Substitutions in an antibody Fv designed against ribosomal protein uS17

The target is small ribosomal subunit protein uS17 from the TACK group: MSLRKLPDYIVRDVNPPSSECNDKNCPWHGKINLRKGILEGEVISTKMTGTVTVLVEYLLYSKKYNRYERRRSKIHAHLPPCITVKEGDKVRIAEVRRLAKTVSHVVVGTLSKQS

The starting Fv, numbered sequentially along each chain, is: VH: QVQLQESGPGLVAPSQSLSITCTVSGFSLINSGDNWVRQPPGKGLEWLGMIDYNDFTEYNSALKSRLSISKDNSKSQVFLKMNSLHTDDTARYYCAREYFSNMAYWGQGTTVTVSS VL: DIVLTQSPASLSASVGETVTITCRASGNIDKLLAWYQQKQGKSPQLLVYYASKLEDGVPSRFSGSGSGTQYSLKINSLQPDDFGSYYCQHYLSNPTFGGGTKLEIK

The predicted pose of the binder on its target:
Amino acid sequence: MSLRKLPDYIVRDVNPPSSECNDKNCPWHGKINLRKGILEGEVISTKMTGTVTVLVEYLLYSKKYNRYERRRSKIHAHLPPCITVKEGDKVRIAEVRRLAKTVSHVVVGTLSKQS
Amino acid sequence: QVQLQESGPGLVAPSQSLSITCTVSGFSLINSGDNWVRQPPGKGLEWLGMIDYNDFTEYNSALKSRLSISKDNSKSQVFLKMNSLHTDDTARYYCAREYFSNMAYWGQGTTVTVSS
Amino acid sequence: DIVLTQSPASLSASVGETVTITCRASGNIDKLLAWYQQKQGKSPQLLVYYASKLEDGVPSRFSGSGSGTQYSLKINSLQPDDFGSYYCQHYLSNPTFGGGTKLEIK
Repeated sequence: MSLRKLPDYIVRDVNPPSSECNDKNCPWHGKINLRKGILEGEVISTKMTGTVTVLVEYLLYSKKYNRYERRRSKIHAHLPPCITVKEGDKVRIAEVRRLAKTVSHVVVGTLSKQS
Repeated sequence: QVQLQESGPGLVAPSQSLSITCTVSGFSLINSGDNWVRQPPGKGLEWLGMIDYNDFTEYNSALKSRLSISKDNSKSQVFLKMNSLHTDDTARYYCAREYFSNMAYWGQGTTVTVSS
Repeated sequence: DIVLTQSPASLSASVGETVTITCRASGNIDKLLAWYQQKQGKSPQLLVYYASKLEDGVPSRFSGSGSGTQYSLKINSLQPDDFGSYYCQHYLSNPTFGGGTKLEIK
């Protein structure tokens, strides 16, 4: 099965999937619509089947200190079966329709280290 | 491999300004930021500030009025400027690059002595 | 700003011993805590992130734990190369370092 053609900004520096899958929610093998919400982060938990927890960084305006501060947040992302990750891996995730109460992103893949 | 090297003046007089350059080589990282950390002789580490890939800067609140961090992406350099030096600003100054949220890559540091 | 208090400030131990270093935060940092090792005369090196995850290449005799405001670094079966200084650092917001723990050979 050929891989779905995805925009460069989504797949740049991303390792391709290691296998094929029949997951309709897979960005590579399914037909799920990927929204423009693209984030990178670190996998901090793989305990849930089919879902990973990803730590992401953002800027938060602090009214108390009248300035922006860097903050981190946890995002739950669907993990397609064709993508293997472990805790500590760096991944790209893409916003999708809500797949579960706390899941609105899908893992695109692990990020390759450039040297 | 990501490598960082600090270059600074060595000896500086009190009340003058300090300028240190960090030259970064190796691959460019998503969500990376470049931090400045100092260590006075025999003492612990003190974070000074950072600049990220979007030119957002943050500074140690106690030192903010004296610090300026900037960069030149075309030369892969990050700059620290500190004004109104005191003798207690004597320290080894490090630059450190984040890999995601953590300072994973450190330079060897450069020693700055503030003395008359 | 979050203040990190490390204890002990210094510690003497023999090769083969197990030691534990603690880091207490002035507020909840939600496991956004890293540990750094600084060998004498060298730059700091990242050991642990997210309270308990080992950086690549760090020996498994190092382990981190904790949540909320209380964190620790445990070093099993100390080796000669483990002596030096250890710093905790939070990254919930602007990072700050703990005061450090100097680990010396007995």

Nothing here has been tested experimentally, and all structures and effects on binding are computed predictions.

The first variant, heavy-chain N35V+Y99I with light-chain Y50D, is predicted to impair binding severely. In the parent sequence, heavy-chain N35 grazes target R70 and Y99 rests against target K90, while light-chain Y50 packs on target I44 and hydrogen-bonds to K74. Removing two contacting aromatic rings and placing a charge beside I44 are plausible costs, but the variant has no reliable pose and the effects cannot be separated. The parent is retained.

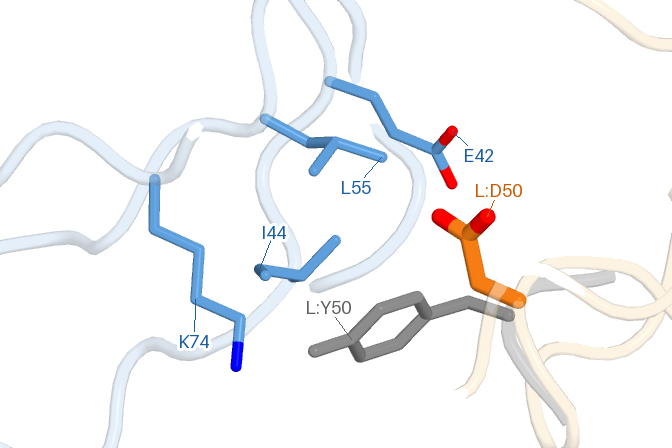
Light-chain Y50D overlaid on the earlier pose near target E42, I44, L55 and K74, with the old side chain gray, the new one orange and target residues blue. These views use one predicted model apiece and draw its polar contacts as dashes; some don't hold up in repeat predictions, and the text doesn't count them.

With heavy-chain D52Y, in CDR-H2, predicted binding is improved. The aspartate has no consistent partner, whereas the tyrosine packs against target L59, a hydrophobic strand residue better suited to a ring than to a carboxylate. The pose also shifts. Heavy-chain F27, L29 and I30 reach target D13, E40 and I38, respectively, and heavy-chain E98 and K64 move away from like charges, although M50 loses target R70. The benefit may therefore extend beyond the new contact. This variant becomes the parent sequence.

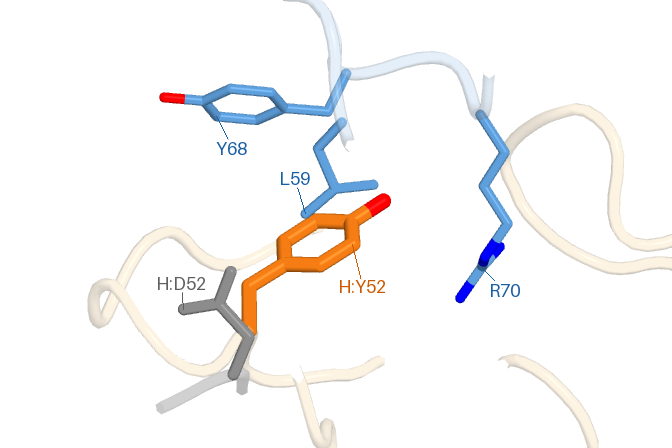
Heavy-chain D52Y near target L59, Y68 and R70, with the old binder overlaid on the new pose.

Heavy-chain Y99W, in CDR-H3, is predicted to improve binding. Tyrosine contacts only target K90; tryptophan keeps that contact and extends over L111, S112 and K113 in the C-terminal loop. The larger ring probably covers more of the leucine and the aliphatic stems of the lysines. Neighboring heavy-chain F100 gives up target L111, while light-chain E55 gains contact with target K113. W99 is carried forward.

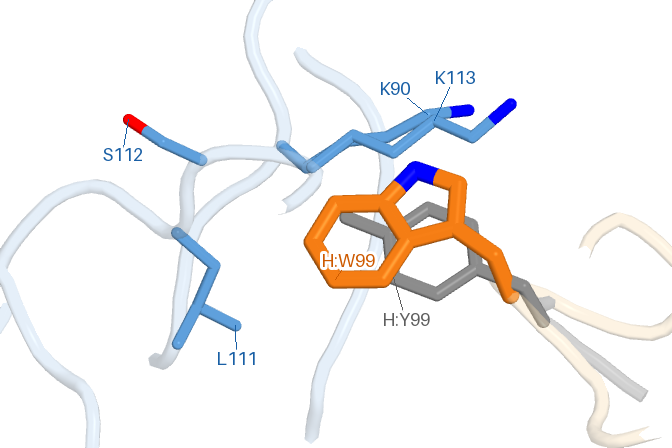
Heavy-chain Y99W beside target K90, L111, S112 and K113.

Predicted binding is greatly reduced by heavy-chain F27D+F100A. In the parent, F27 in CDR-H1 lies against target D13 and Q114, and F100 in CDR-H3 covers target E40, G41 and K90. An aspartate could be repelled by D13, and alanine is too small to replace a ring lying over the exposed backbone of a glycine. Either could explain the result, since no dependable pose is obtained. Neither substitution is kept.

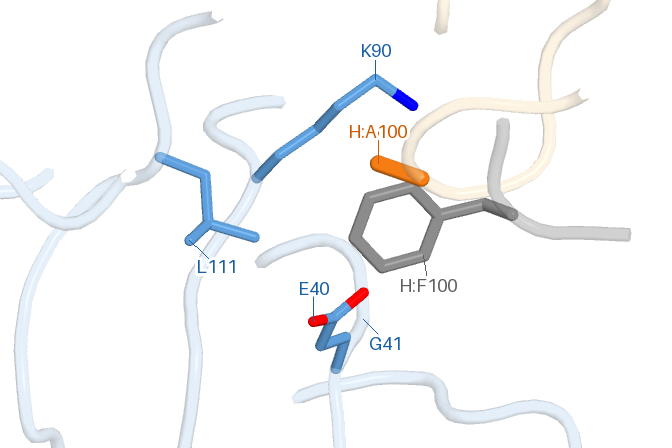
Heavy-chain F100A with target E40, G41, K90 and L111.

Light-chain L92R, in CDR-L3, leaves predicted binding essentially unchanged. Both residues form a backbone-to-backbone hydrogen bond with target R70, which does not require a particular side chain. The arginine brings a like charge near target R71, perhaps offset as heavy-chain E58 bonds to the backbone of target Y68 and heavy-chain F100 regains target L111. The parent keeps L92.

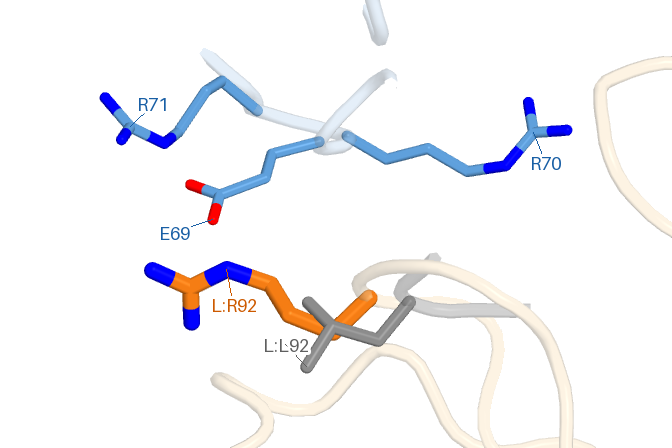
Light-chain L92R near target E69, R70 and R71.

Combining heavy-chain F27Y+Y53G with light-chain Y91Q is predicted to impair binding sharply. Heavy-chain F27 contacts target D13 and Q114 in the parent, and Y53 has no stable partner. Light-chain Y91, in CDR-L3, packs against target R70 and makes a backbone hydrogen bond with it. Loss of that ring, or a looser CDR-H2 with glycine, may be responsible, but the variant cannot be placed with confidence and is discarded.

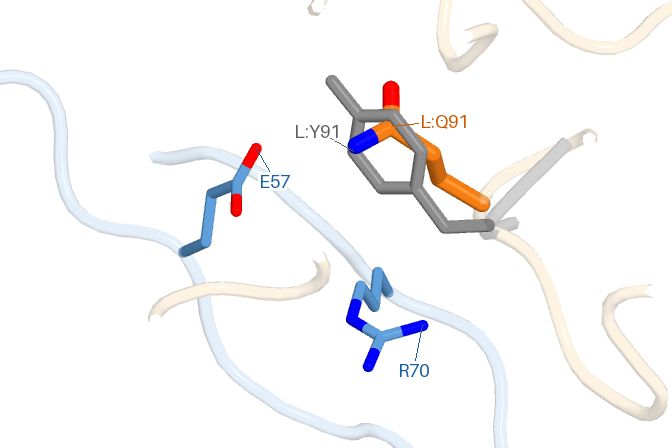
Light-chain Y91Q overlaid on the earlier pose, with target E57 and R70.

For light-chain Y49R+K53I, predicted binding is greatly improved. Framework Y49 only skims target E42 and K90, whereas R49 forms a salt bridge with E42 and a hydrogen bond to the G88 backbone, despite the nearby positive charge of K90. In CDR-L2, position 53 trades its own salt bridge to target E42 for packing on G88, whose lack of a side chain lets isoleucine approach closely.

The pose shifts as well: heavy-chain Q1 and V2 meet target S115 and heavy-chain M50 returns to target R70, while the CDR-H1 contacts with target D13, E40 and I38 disappear. Neither substitution can be credited alone, and both enter the parent sequence.

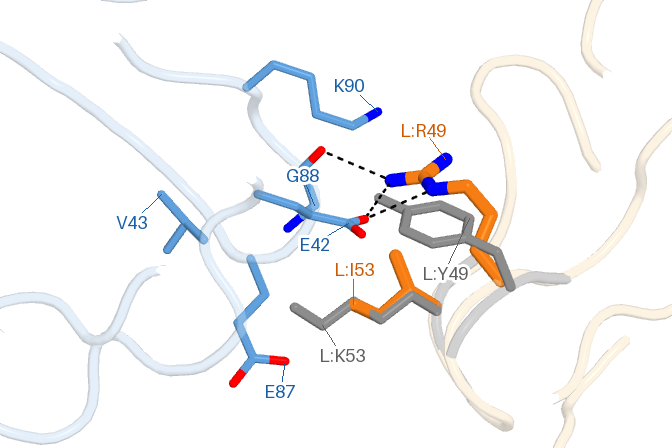
Light-chain Y49R+K53I near target E42, V43, E87, G88 and K90, with the old binder overlaid on the new pose.

Heavy-chain W99E gives about the same predicted binding as the parent. Tryptophan packing on target K90, S112 and K113 is replaced by a salt bridge to K90. Heavy-chain L29 takes up contact with target L111, S112 and K113, while the heavy-chain N-terminus releases target S115. Charge pairing, possibly helped by L29, appears to compensate for the ring. W99 stays.

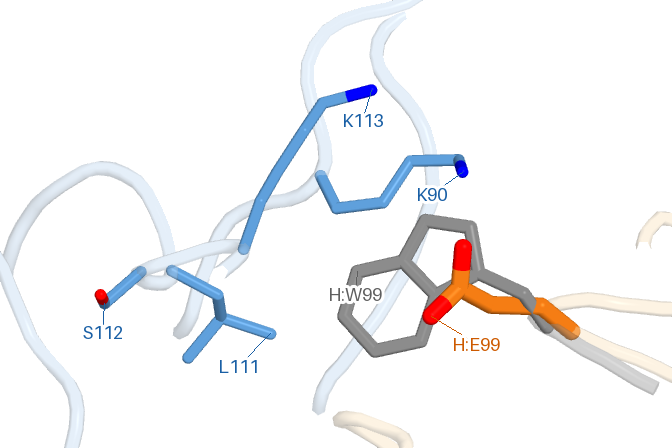
Heavy-chain W99E beside target K90, L111, S112 and K113.

When heavy-chain F56Y is combined with light-chain L32F+R49Y, predicted binding is effectively unchanged. Heavy-chain Y56 keeps the packing on target Y68 and adds a hydrogen bond to its backbone. Light-chain F32 contacts target L55 as well as R72, although light-chain Y50 loses L55. Light-chain Y49 gives up the salt bridge but packs on target E42 and G88 and hydrogen-bonds to K90 and the G88 backbone. Arginine thus seems dispensable at position 49 in this combination. The parent is retained.

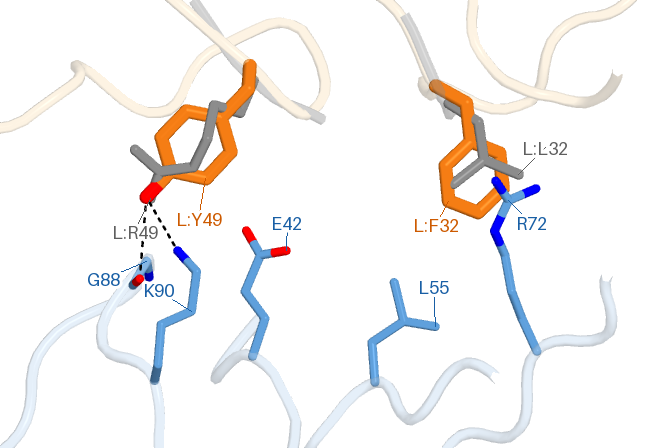
Light-chain L32F+R49Y with target E42, L55, R72, G88 and K90.

Light-chain Y91N is predicted to impair binding. The backbone hydrogen bond that this position makes with target R72 in the current pose survives, and the only contact lost is the distant backbone bond between heavy-chain V2 and target S115. The local contacts do not explain the result, though the ring may help support the surrounding loops. Y91 is kept.

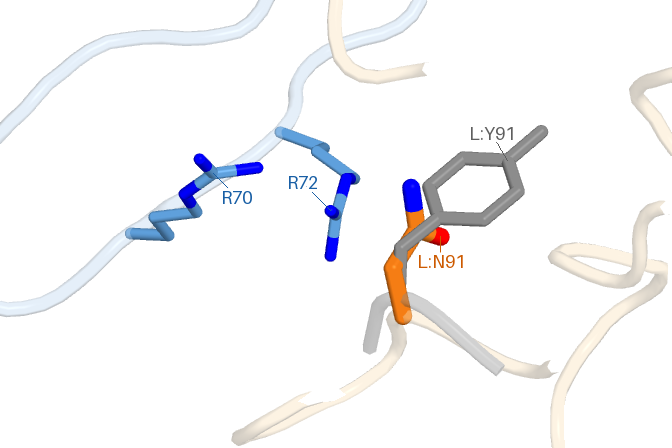
Light-chain Y91N near target R70 and R72.

Heavy-chain A104V together with light-chain R49T+L92Y is predicted to improve binding. In CDR-H3, valine packs against target K113, which alanine scarcely reaches. Light-chain T49 hydrogen-bonds to target E42, giving up the salt bridge and the bond to G88 but removing a positive charge beside K90. Light-chain Y92 loses the leucine's backbone bond with target R72 and only brushes R70 and R72. Elsewhere, light-chain I53 gains target E87 and D56 pairs with target K86. Added packing and reduced repulsion are plausible contributors, though none is isolated. This variant becomes the parent sequence.

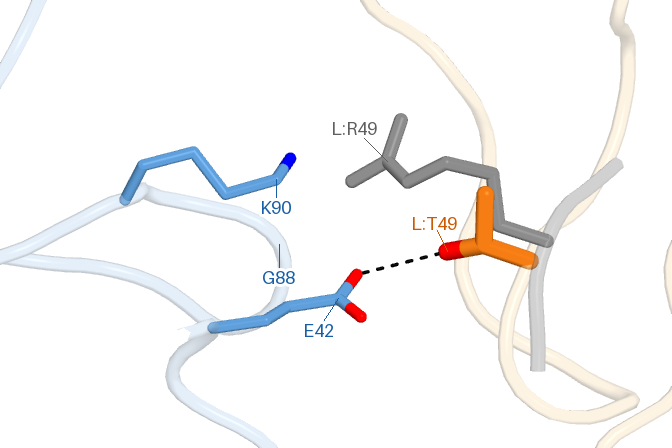
Light-chain R49T beside target E42, G88 and K90.

Predicted binding is largely unaffected by heavy-chain Y105W, at the end of CDR-H3. The tyrosine's hydrogen bond to the backbone of target Q114 gives way to packing on K113, and heavy-chain V2 loses target Q114 and S115. The new packing appears to balance these losses, and the parent is retained.

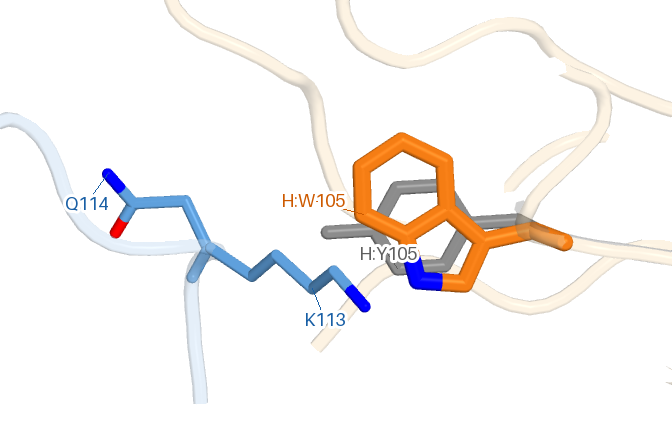
Heavy-chain Y105W near target K113 and Q114.

In the variant carrying heavy-chain Y52Q+Y105Q and light-chain E55W, predicted binding is greatly reduced. Heavy-chain Q52 loses the ring's packing on target L59 and R70, leaving only marginal contact with R70, and Q105 loses the bond to target Q114. Light-chain W55 packs on target K113 but cannot supply the glutamate's salt bridge. Heavy-chain F56 reaches target L59 and light-chain D56 pairs with target K113, apparently without compensating. The outcome fits the earlier value of Y52, although the other substitutions may share the cost. None is kept.

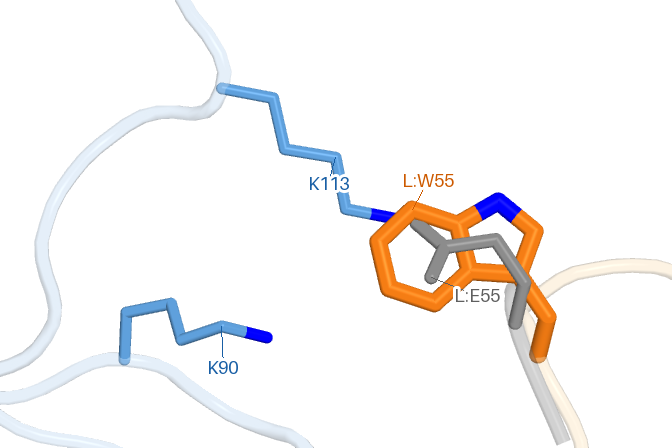
Light-chain E55W with target K90 and K113.

Heavy-chain Y105F produces no appreciable change in predicted binding. Like tryptophan, phenylalanine exchanges the hydrogen bond to target Q114 for packing on K113, and heavy-chain V2 again loses the target's C-terminus. The hydroxyl therefore seems optional when an aromatic ring remains. The parent keeps Y105.

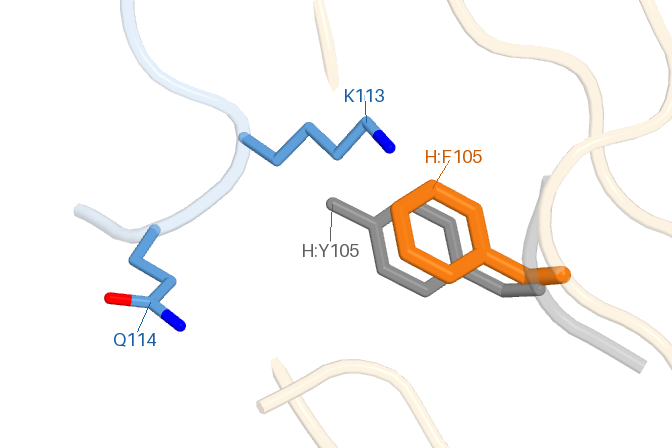
Heavy-chain Y105F near target K113 and Q114.

Heavy-chain L29N with light-chain Y50D is predicted to impair binding markedly. The Fv adopts a different pose, in which heavy-chain N29 contacts target E40, whereas the leucine has no steady partner. Light-chain D50 loses the tyrosine's packing on target I44 and L55 and merely grazes R72. Both variants containing Y50D fare poorly, suggesting that this hydrophobic patch disfavors a small charged residue, though the substitution is never tested alone. The parent is retained.

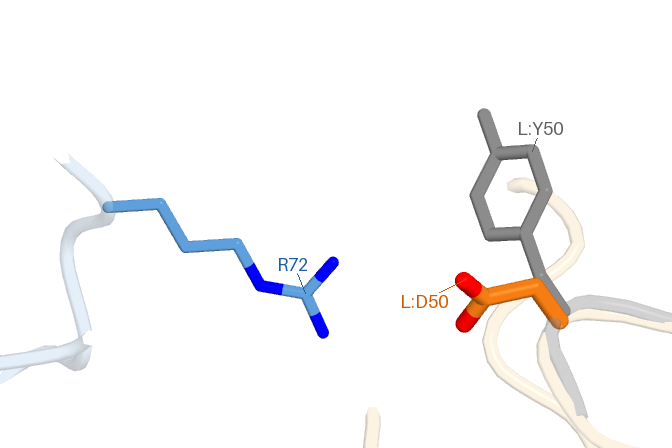
Light-chain Y50D near target R72, with the old binder overlaid on the new pose.

With heavy-chain W99Q+S101R and light-chain E55K, predicted binding is reduced. Heavy-chain Q99 offers neither the packing of tryptophan nor the charge of glutamate and makes no lasting contact. At heavy-chain position 101, in CDR-H3, a hydrogen bond to target E57 becomes a salt bridge, but the arginine also presses against positively charged R70. Light-chain K55 loses the salt bridge to target K113. The losses probably outweigh the new ion pair, and the variant is not kept.

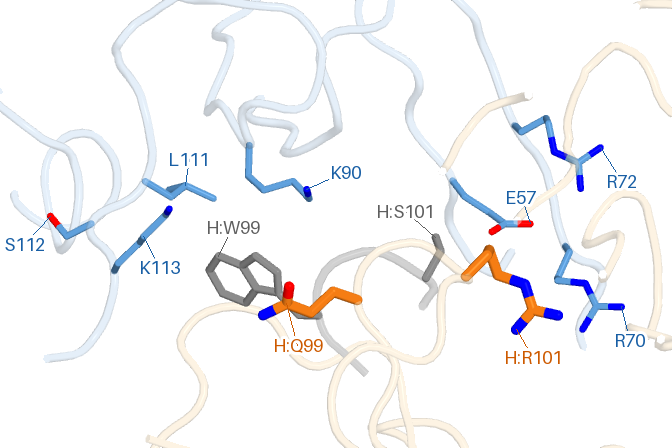
Heavy-chain W99Q+S101R with target E57, R70, R72, K90, L111, S112 and K113.

The best design overall carries heavy-chain D52Y+Y99W+A104V and light-chain Y49T+K53I+L92Y. Its interface is modelled with confidence, and its predicted binding is greatly improved over the start.

Its sequence is: VH: QVQLQESGPGLVAPSQSLSITCTVSGFSLINSGDNWVRQPPGKGLEWLGMIYYNDFTEYNSALKSRLSISKDNSKSQVFLKMNSLHTDDTARYYCAREWFSNMVYWGQGTTVTVSS VL: DIVLTQSPASLSASVGETVTITCRASGNIDKLLAWYQQKQGKSPQLLVTYASILEDGVPSRFSGSGSGTQYSLKINSLQPDDFGSYYCQHYYSNPTFGGGTKLEIK

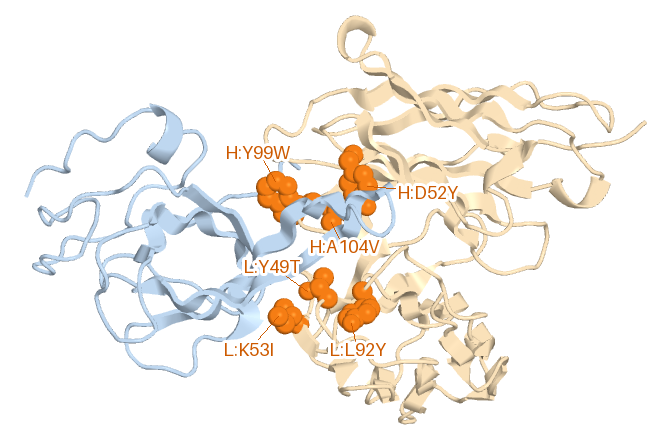
The final complex, with the target pale blue, the binder pale orange and side chains that differ from the start as orange spheres.

Against this target, the predictions favor aromatic rings on the exposed strands and C-terminal loop. The clearest support is for heavy-chain Y52 on target L59 and R70, and heavy-chain W99 across target K90 and L111 to K113, where glutamate is a comparable alternative. Light-chain Y91 is preferred to asparagine. Combined substitutions also argue for keeping heavy-chain F100 over target E40 and G41, and light-chain Y50 over target I44 and L55. Heavy-chain position 105 accepts tyrosine, phenylalanine or tryptophan.

Around these rings, the favored combination places aliphatic side chains at light-chain I53, against target I44, E87 and G88, and at heavy-chain V104, against target K113. Small hydroxyl residues, light-chain T49 and heavy-chain S101, meet target E42 and E57. Acidic residues complement the basic surface: heavy-chain E58 and E98 pair with target R67 and R70, and light-chain E55 and D56 with target K113 and K86. The predictions generally disfavor replacing interface rings with small or neutral polar residues and placing a charge on the I44 and L55 patch, and they show no clear benefit from added positive charge beside target R70 or R71.